User: How does this starting design, a 65-residue minibinder, sit on its target, an aminoglycoside phosphotransferase from Micromonosporaceae?

Target: MGDLAWRHFPEAREQIADLVCTELQRAIDADRTPQPVDQFEYAVHAVGPLVRELGLVDLDRDLVRRFGLFCRDLLGYTGPDAYDVSYVLGMYVLDGLDGAPVVRAIRQVDPGLIDLVRARYPGMWVEE

Starting design: PDEFLELVQALREYAVENGFTKEEIKEAFLRLTSEDPDAEGMDPEEKAEKIAEIVLEARAESGEA

This is the structural model for those sequences.
Amino acid sequence: MGDLAWRHFPEAREQIADLVCTELQRAIDADRTPQPVDQFEYAVHAVGPLVRELGLVDLDRDLVRRFGLFCRDLLGYTGPDAYDVSYVLGMYVLDGLDGAPVVRAIRQVDPGLIDLVRARYPGMWVEE
Amino acid sequence: PDEFLELVQALREYAVENGFTKEEIKEAFLRLTSEDPDAEGMDPEEKAEKIAEIVLEARAESGEA
């Protein structure tokens, strides 16, 4: 999740760097090898806050398009963590957007993403 | 797979050797990304080396004796 968020969301790079450098500091302080940053941390602290701002003021078509690419890349991942990645995306990013103005913005800019989310997460983004 | 994991594993050696702080490393990482167009082509070990160079250069510029 972190590398895809870094690629698609330059706006989140400071927050991603903070998460990554925090793990480095923790590993140094504990005299251990650094561990992977949890997918939850990237979703909650970097991606979710950015995306929730999309529909609040003005429609940002470019951010919506980049979010669609991000979701498609994550949901196309078939590695050993694929279930955890899709769970974190749905639980900590997509579910928080349900019923929000941003979903209407997504429908306007990237209606294919609506279809993908509904197919992969039955019952999500059901309205309107 | 996890390029950030490999990056911080390489950075740990430099940080321990030189006593780099979290903030020094974070600032250098963000500076490399914004100022060096070749940064996306670097592998994690190359990035770690460049980040360390930026921290050392920043320390030298601050005039710490």

Expert: It lays two helices against a mostly helical site. On binder helix 1, F4, V8 and L11 cover a hydrophobic strip including target W6, V20 and L24, while L5, Q9 and R12 meet the target loop from D31 to P36. On helix 2, F29 and L30 lie over target A17, and K22 and K26 pair with acidic side chains. The structures and binding outcomes described here are all computed predictions, not measurements. Each mutant is compared with the baseline, the best design so far, and mutations always refer to the binder.

User: What do Q9V, R12H and K26A do together?

Expert: They give a poorer predicted binder, so the starting design remains the baseline. Binder V9 keeps target P34 but loses T33. H12 retains the hydrogen bond to the backbone of target R32 but not the salt bridge to D31, and A26 gives up the lysine's salt bridges to target E14 and D18. Lost charge pairing may matter, though no single mutation can be blamed.

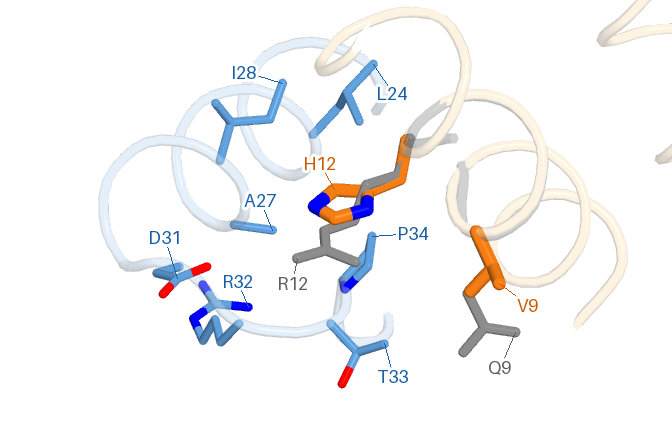
R12H and Q9V near target D31, R32, T33 and P34, with old side chains in gray, new ones in orange and target residues in blue. Here and below, any dashes link polar atoms that lie close in one sampled model; the discussion ignores those that don't recur across predictions.

User: What about L5V, Q9M and L30K?

Expert: These are expected to hurt and are dropped. Binder V5 still rests on target Q35 and P36, but M9 loses target T33. Binder L30 lay against target E14 and A17, whereas lysine only grazes E14, forming no salt bridge despite the opposite charge.

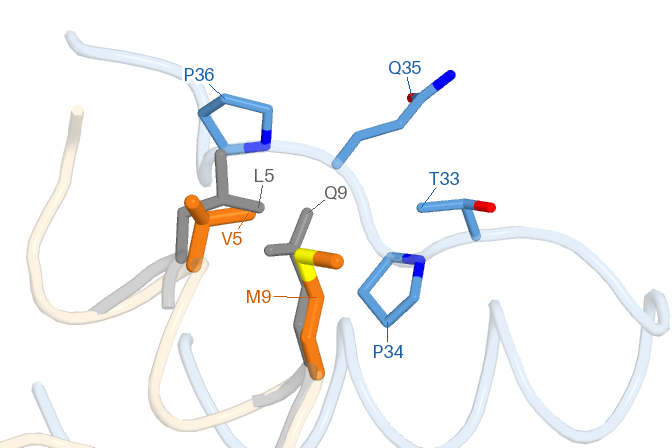
L5V and Q9M beside target T33, P34, Q35 and P36.

User: How do D2Y, Q9Y and L30Y fare?

Expert: The mutant is a poorer predicted binder, and the baseline stays. Binder Y2 settles onto target P36 and hydrogen-bonds to D81, and Y9 keeps the glutamine's partners. However, Y30 has no lasting contact, and binder V8 loses target V20. Gains at the edge apparently fail to offset losses along the target helix.

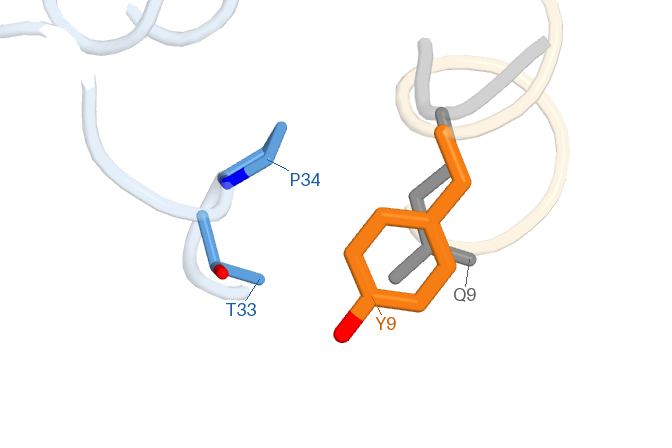
Q9Y beside target T33 and P34.

User: And D2M, R12E and K22M?

Expert: Predicted binding is about the same, so the baseline stands. Binder E12 loses the salt bridge to target D31 and the hydrogen bond to R32, yet stays against L24 and P34. M22 trades polar bonds to target D18 and T22 for contact with L24, while M2 has no stable partner. Those polar bonds may be dispensable, or the new packing may compensate.

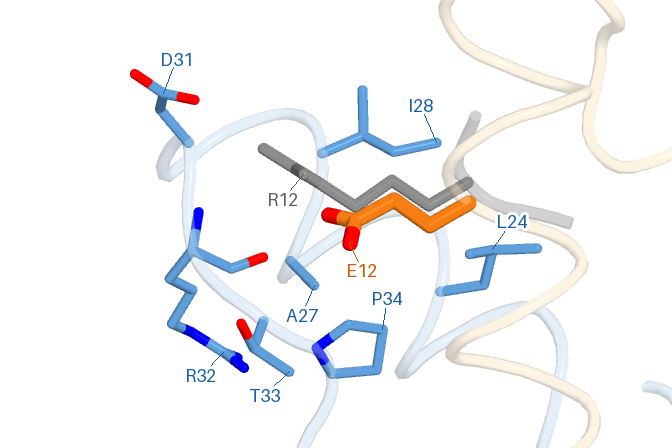
R12E among target L24, D31, R32 and P34.

User: What happens with K22I and K26A?

Expert: The pair is expected to hurt and is not kept. Binder I22 touches target C21, L24 and Q25, as methionine did, and A26 only brushes C21. The lysines' salt bridges to target E14 and D18 are gone. Since a nonpolar residue 22 was tolerated before and both K26A mutants fare worse, losing binder K26 is the likelier cause.

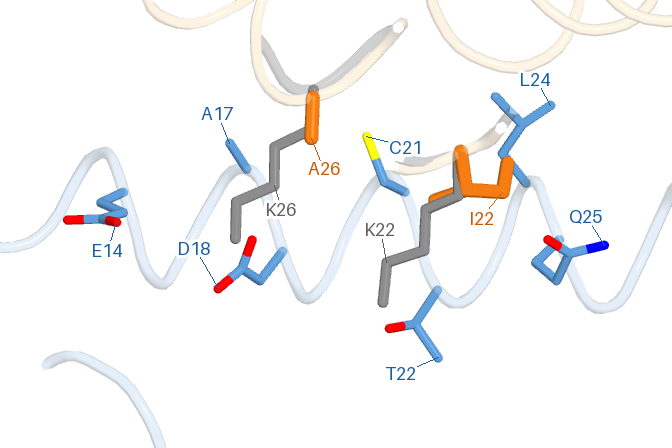
K22I and K26A facing target E14, D18, C21 and Q25.

User: What do D2T and K22R do?

Expert: They make little predicted difference and are not adopted. Binder R22 preserves the lysine's salt bridge to target D18 and hydrogen bond to T22, as suits a conservative swap. Binder residue 2 merely shifts a faint contact from target P36 to D3.

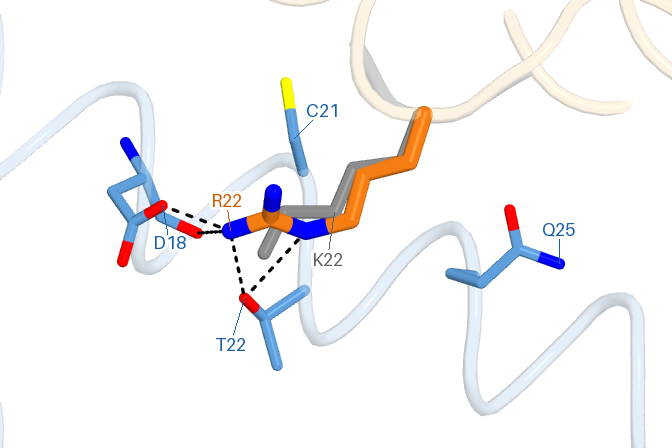
K22R with target D18, C21, T22 and Q25.

User: How about V8P, A28G and F29K?

Expert: This is a far poorer predicted binder and is discarded. It cannot be placed reliably on the target, so its contacts are unknown. Proline and glycine tend to destabilize helices, and lysine puts a charge where binder F29 met target W6 and A17. Any of these could contribute.

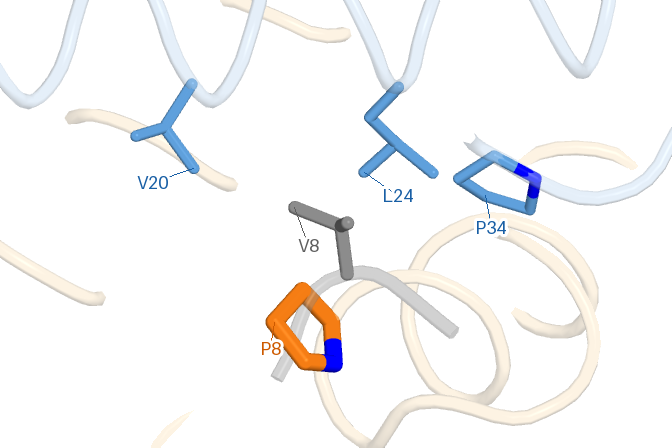
V8P near target V20, L24 and P34, with the mutant laid onto the baseline's pose.

User: What comes of A15R and L30Q?

Expert: They are expected to hurt greatly, leaving the baseline in place. Binder A15 hardly reached target I28, whereas arginine lies against L24, Q25 and I28 and hydrogen-bonds to Q25. Meanwhile binder Q30 loses target A17, binder L11 loses target L24, and binder Q9 loses target T33. The bulky arginine may disturb helix 1, but the contacts do not clearly explain so large a drop.

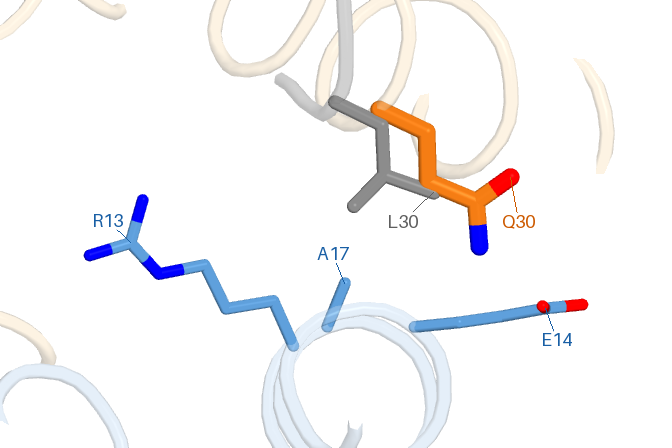
L30Q beside target R13, E14 and A17.

User: And D2K, I25L and F29R?

Expert: The result is a poorer predicted binder, also set aside. Binder R29 keeps target W6 but loses A17, L25 only skims target C21 and L24, and K2 finds no steady partner. Binder P1 gains target Y77, while V8 loses target V20. A charged residue 29 probably suits this nonpolar patch badly, though looser packing at 25 may contribute.

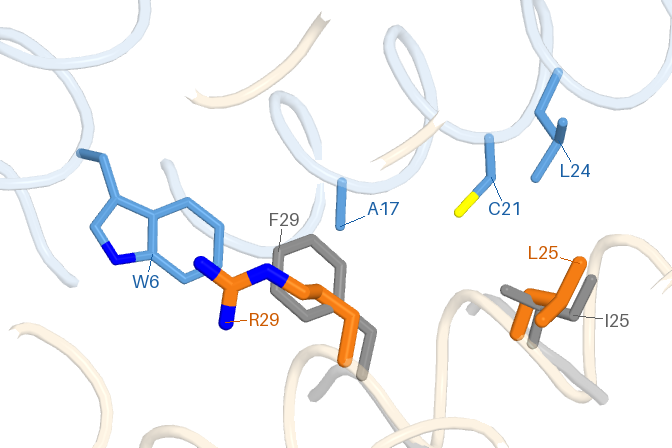
F29R and I25L with target W6, A17, C21 and L24.

User: What is the effect of F29S and L30A?

Expert: They are expected to hurt, so neither is kept. The large side chains covered target W6, E14 and A17, and the small ones make no lasting contact. Binder V8 and L11 also lose target V20 and L24, respectively, suggesting that bulk on helix 2 helps seat helix 1.

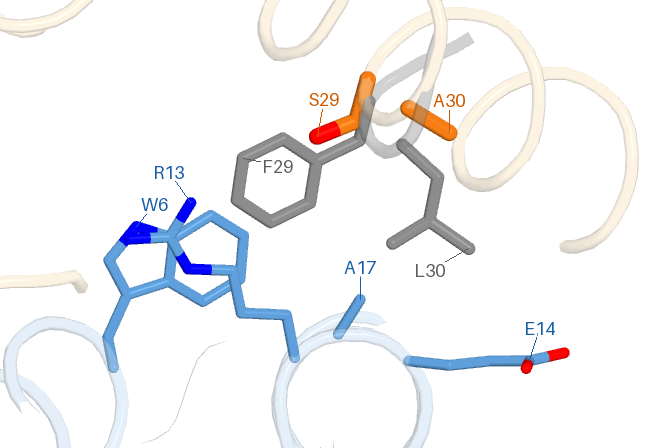
L30A and F29S opposite target W6, R13, E14 and A17.

User: What about F4L and V8A?

Expert: This mutant is a better predicted binder and becomes the baseline. Binder L4 gives up target W6 and I16, keeps G2, D3 and V20, and gains Y42. A8 leaves target V20 and L24, touching only P34. New backbone hydrogen bonds link binder E3 and L4 to target D3, and binder Q9 bonds to the backbone of target P34. Smaller side chains may let helix 1 settle closer, though the two mutations are not separated.

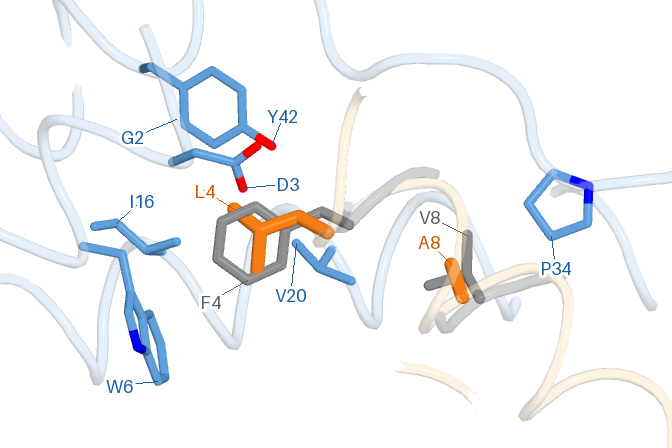
F4L and V8A among target D3, W6, V20, P34 and Y42.

User: How do D2E, F29W and A58K fare?

Expert: They are expected to help, and all three join the baseline. Binder W29 keeps the phenylalanine's contacts with target W6 and A17 and extends to V20 and C21. E2 rests against target D3 despite their like charges, and K58 makes no stable contact. The larger ring's hydrophobic coverage is the most plausible reason, although it is not tested alone.

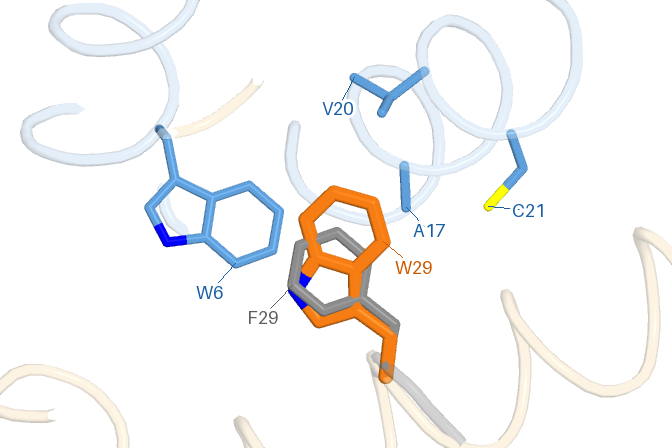
F29W against target W6, A17, V20 and C21.

User: And T33V with A60K?

Expert: Predicted binding is essentially unchanged, and neither is carried forward. Binder V33 meets target W6 and R13 just as the similarly shaped threonine did, so the hydroxyl seems unnecessary. Binder residue 60, on helix 3, stays out of the interface.

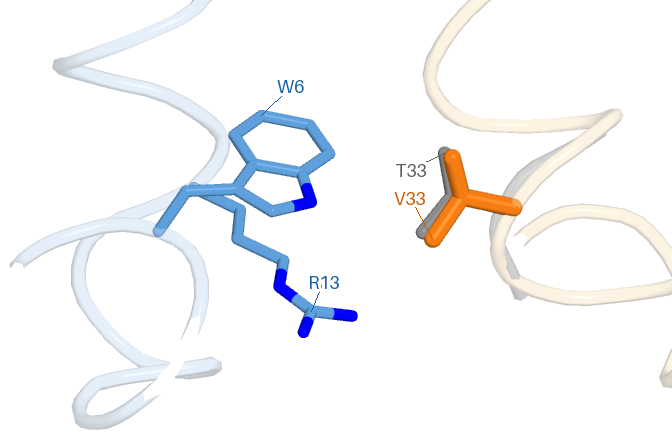
T33V beside target W6 and R13.

User: What do L4E, L5Q and A8I do?

Expert: They make a much poorer predicted binder, so the baseline holds. Binder E4 hydrogen-bonds to target V37 and Y42, but loses V20 and brings a negative charge near D3. The backbone hydrogen bonds to target D3 disappear. Binder Q5 trades target Q35 for a hydrogen bond to P34, and I8 reaches target V20 and L24. Repulsion at 4 and renewed bulk at 8 may unseat helix 1.

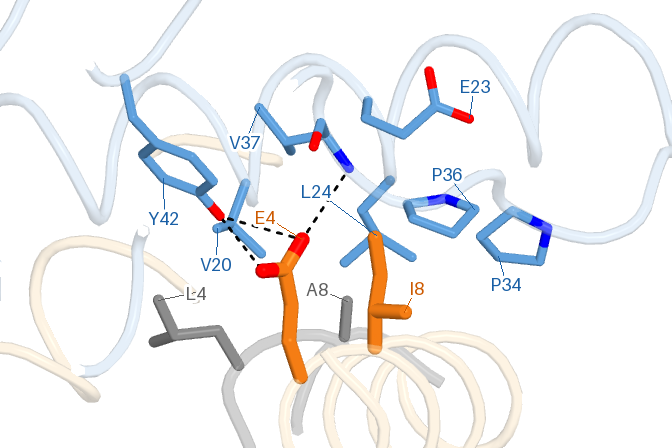
L4E and A8I with target V20, L24, P34, V37 and Y42.

User: What happens with L4Q and E40V?

Expert: These are expected to hurt and are dropped. Binder Q4 keeps most of the leucine's contacts and adds hydrogen bonds to target G2 and Y42, while V40 loses the binder loop's salt bridge to target R13. The cost could come from that loss or from burying a polar amide beside target V20.

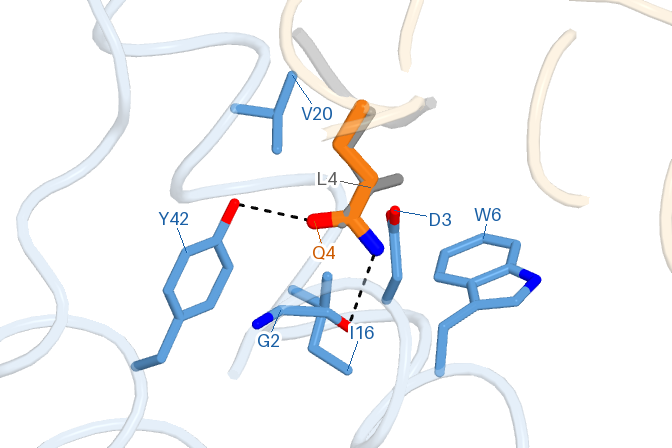
L4Q among target G2, D3, V20 and Y42.

User: How about L5F and E40R?

Expert: The mutant is a comparable predicted binder, and the baseline stays. Binder F5 lies on target Q35 and P36 as leucine did, though binder Q9 and I25 lose some packing. R40 forfeits the salt bridge to target R13 with no evident net cost, which points to L4Q as the previous mutant's likelier problem.

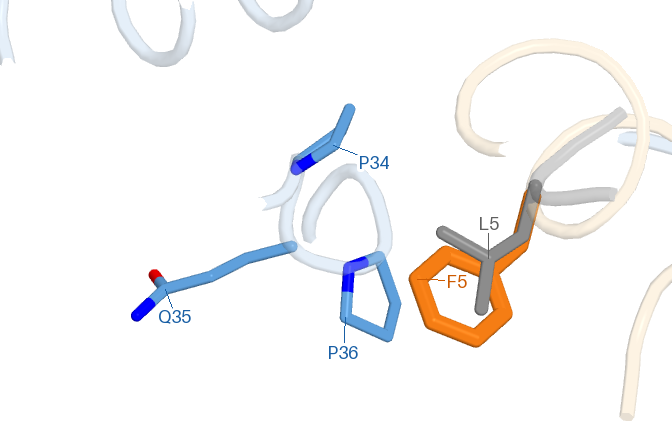
L5F beside target P34, Q35 and P36.

User: What comes of P1S, E2D and E49R?

Expert: They are expected to help and are kept. Binder S1 now grazes target D3. Restoring the shorter D2 leaves only light contact with that aspartate and removes the close approach of like charges, while R49 has no steady target contact. Reduced repulsion is plausible, but these small contact changes do not settle the cause.

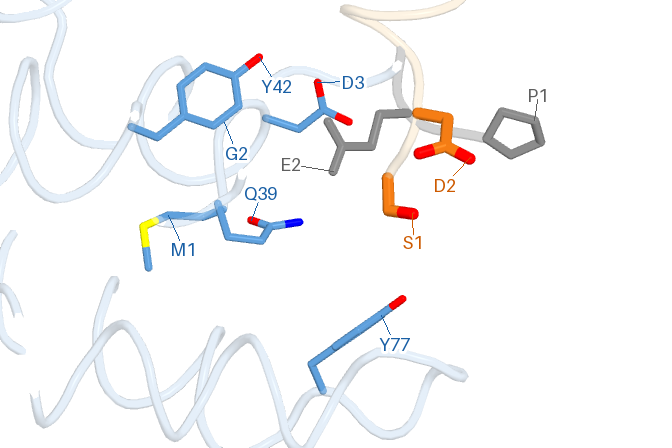
E2D and P1S near target M1, G2 and D3.

User: Which design is best overall?

Expert: That latest baseline, a far better predicted binder than the start. It carries P1S, F4L, V8A, F29W, E49R and A58K.

Final design: SDELLELAQALREYAVENGFTKEEIKEAWLRLTSEDPDAEGMDPEEKARKIAEIVLEKRAESGEA

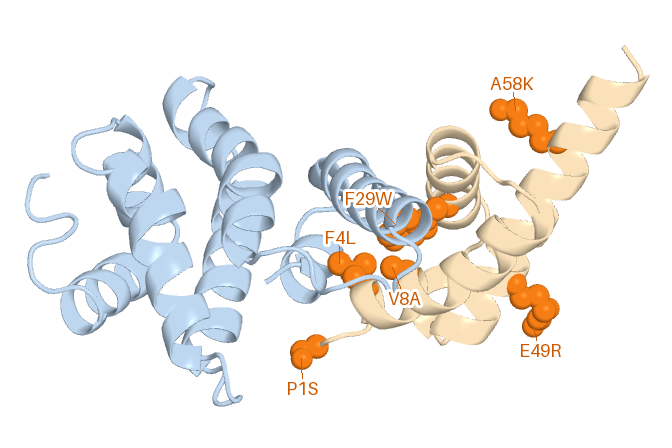
The final complex, with the target in pale blue, the binder in pale orange and side chains that differ from the start as orange spheres.

User: What does this target want from a binder?

Expert: The predictions favor a close-fitting helix 1 and broad hydrophobic coverage from helix 2, although grouped mutations make each position's role an inference. On helix 1, that means leucine at 4 with alanine at 8, accompanied by backbone hydrogen bonds to target D3, and glutamine at 9 against target T33 and P34. On helix 2, it means tryptophan at 29 across target W6, A17, V20 and C21, leucine at 30 over target A17, and lysine at 26 paired with target D18.

Binder positions 5, 12, 22, 33 and 40 appear more tolerant. The predictions disfavor polar or acidic residues at 4, small or charged residues at 29, replacing binder Q9, K26 or L30, and putting helix breakers in either contact helix. Extra side-chain hydrogen bonds are not expected to help reliably when they come at the expense of hydrophobic fit.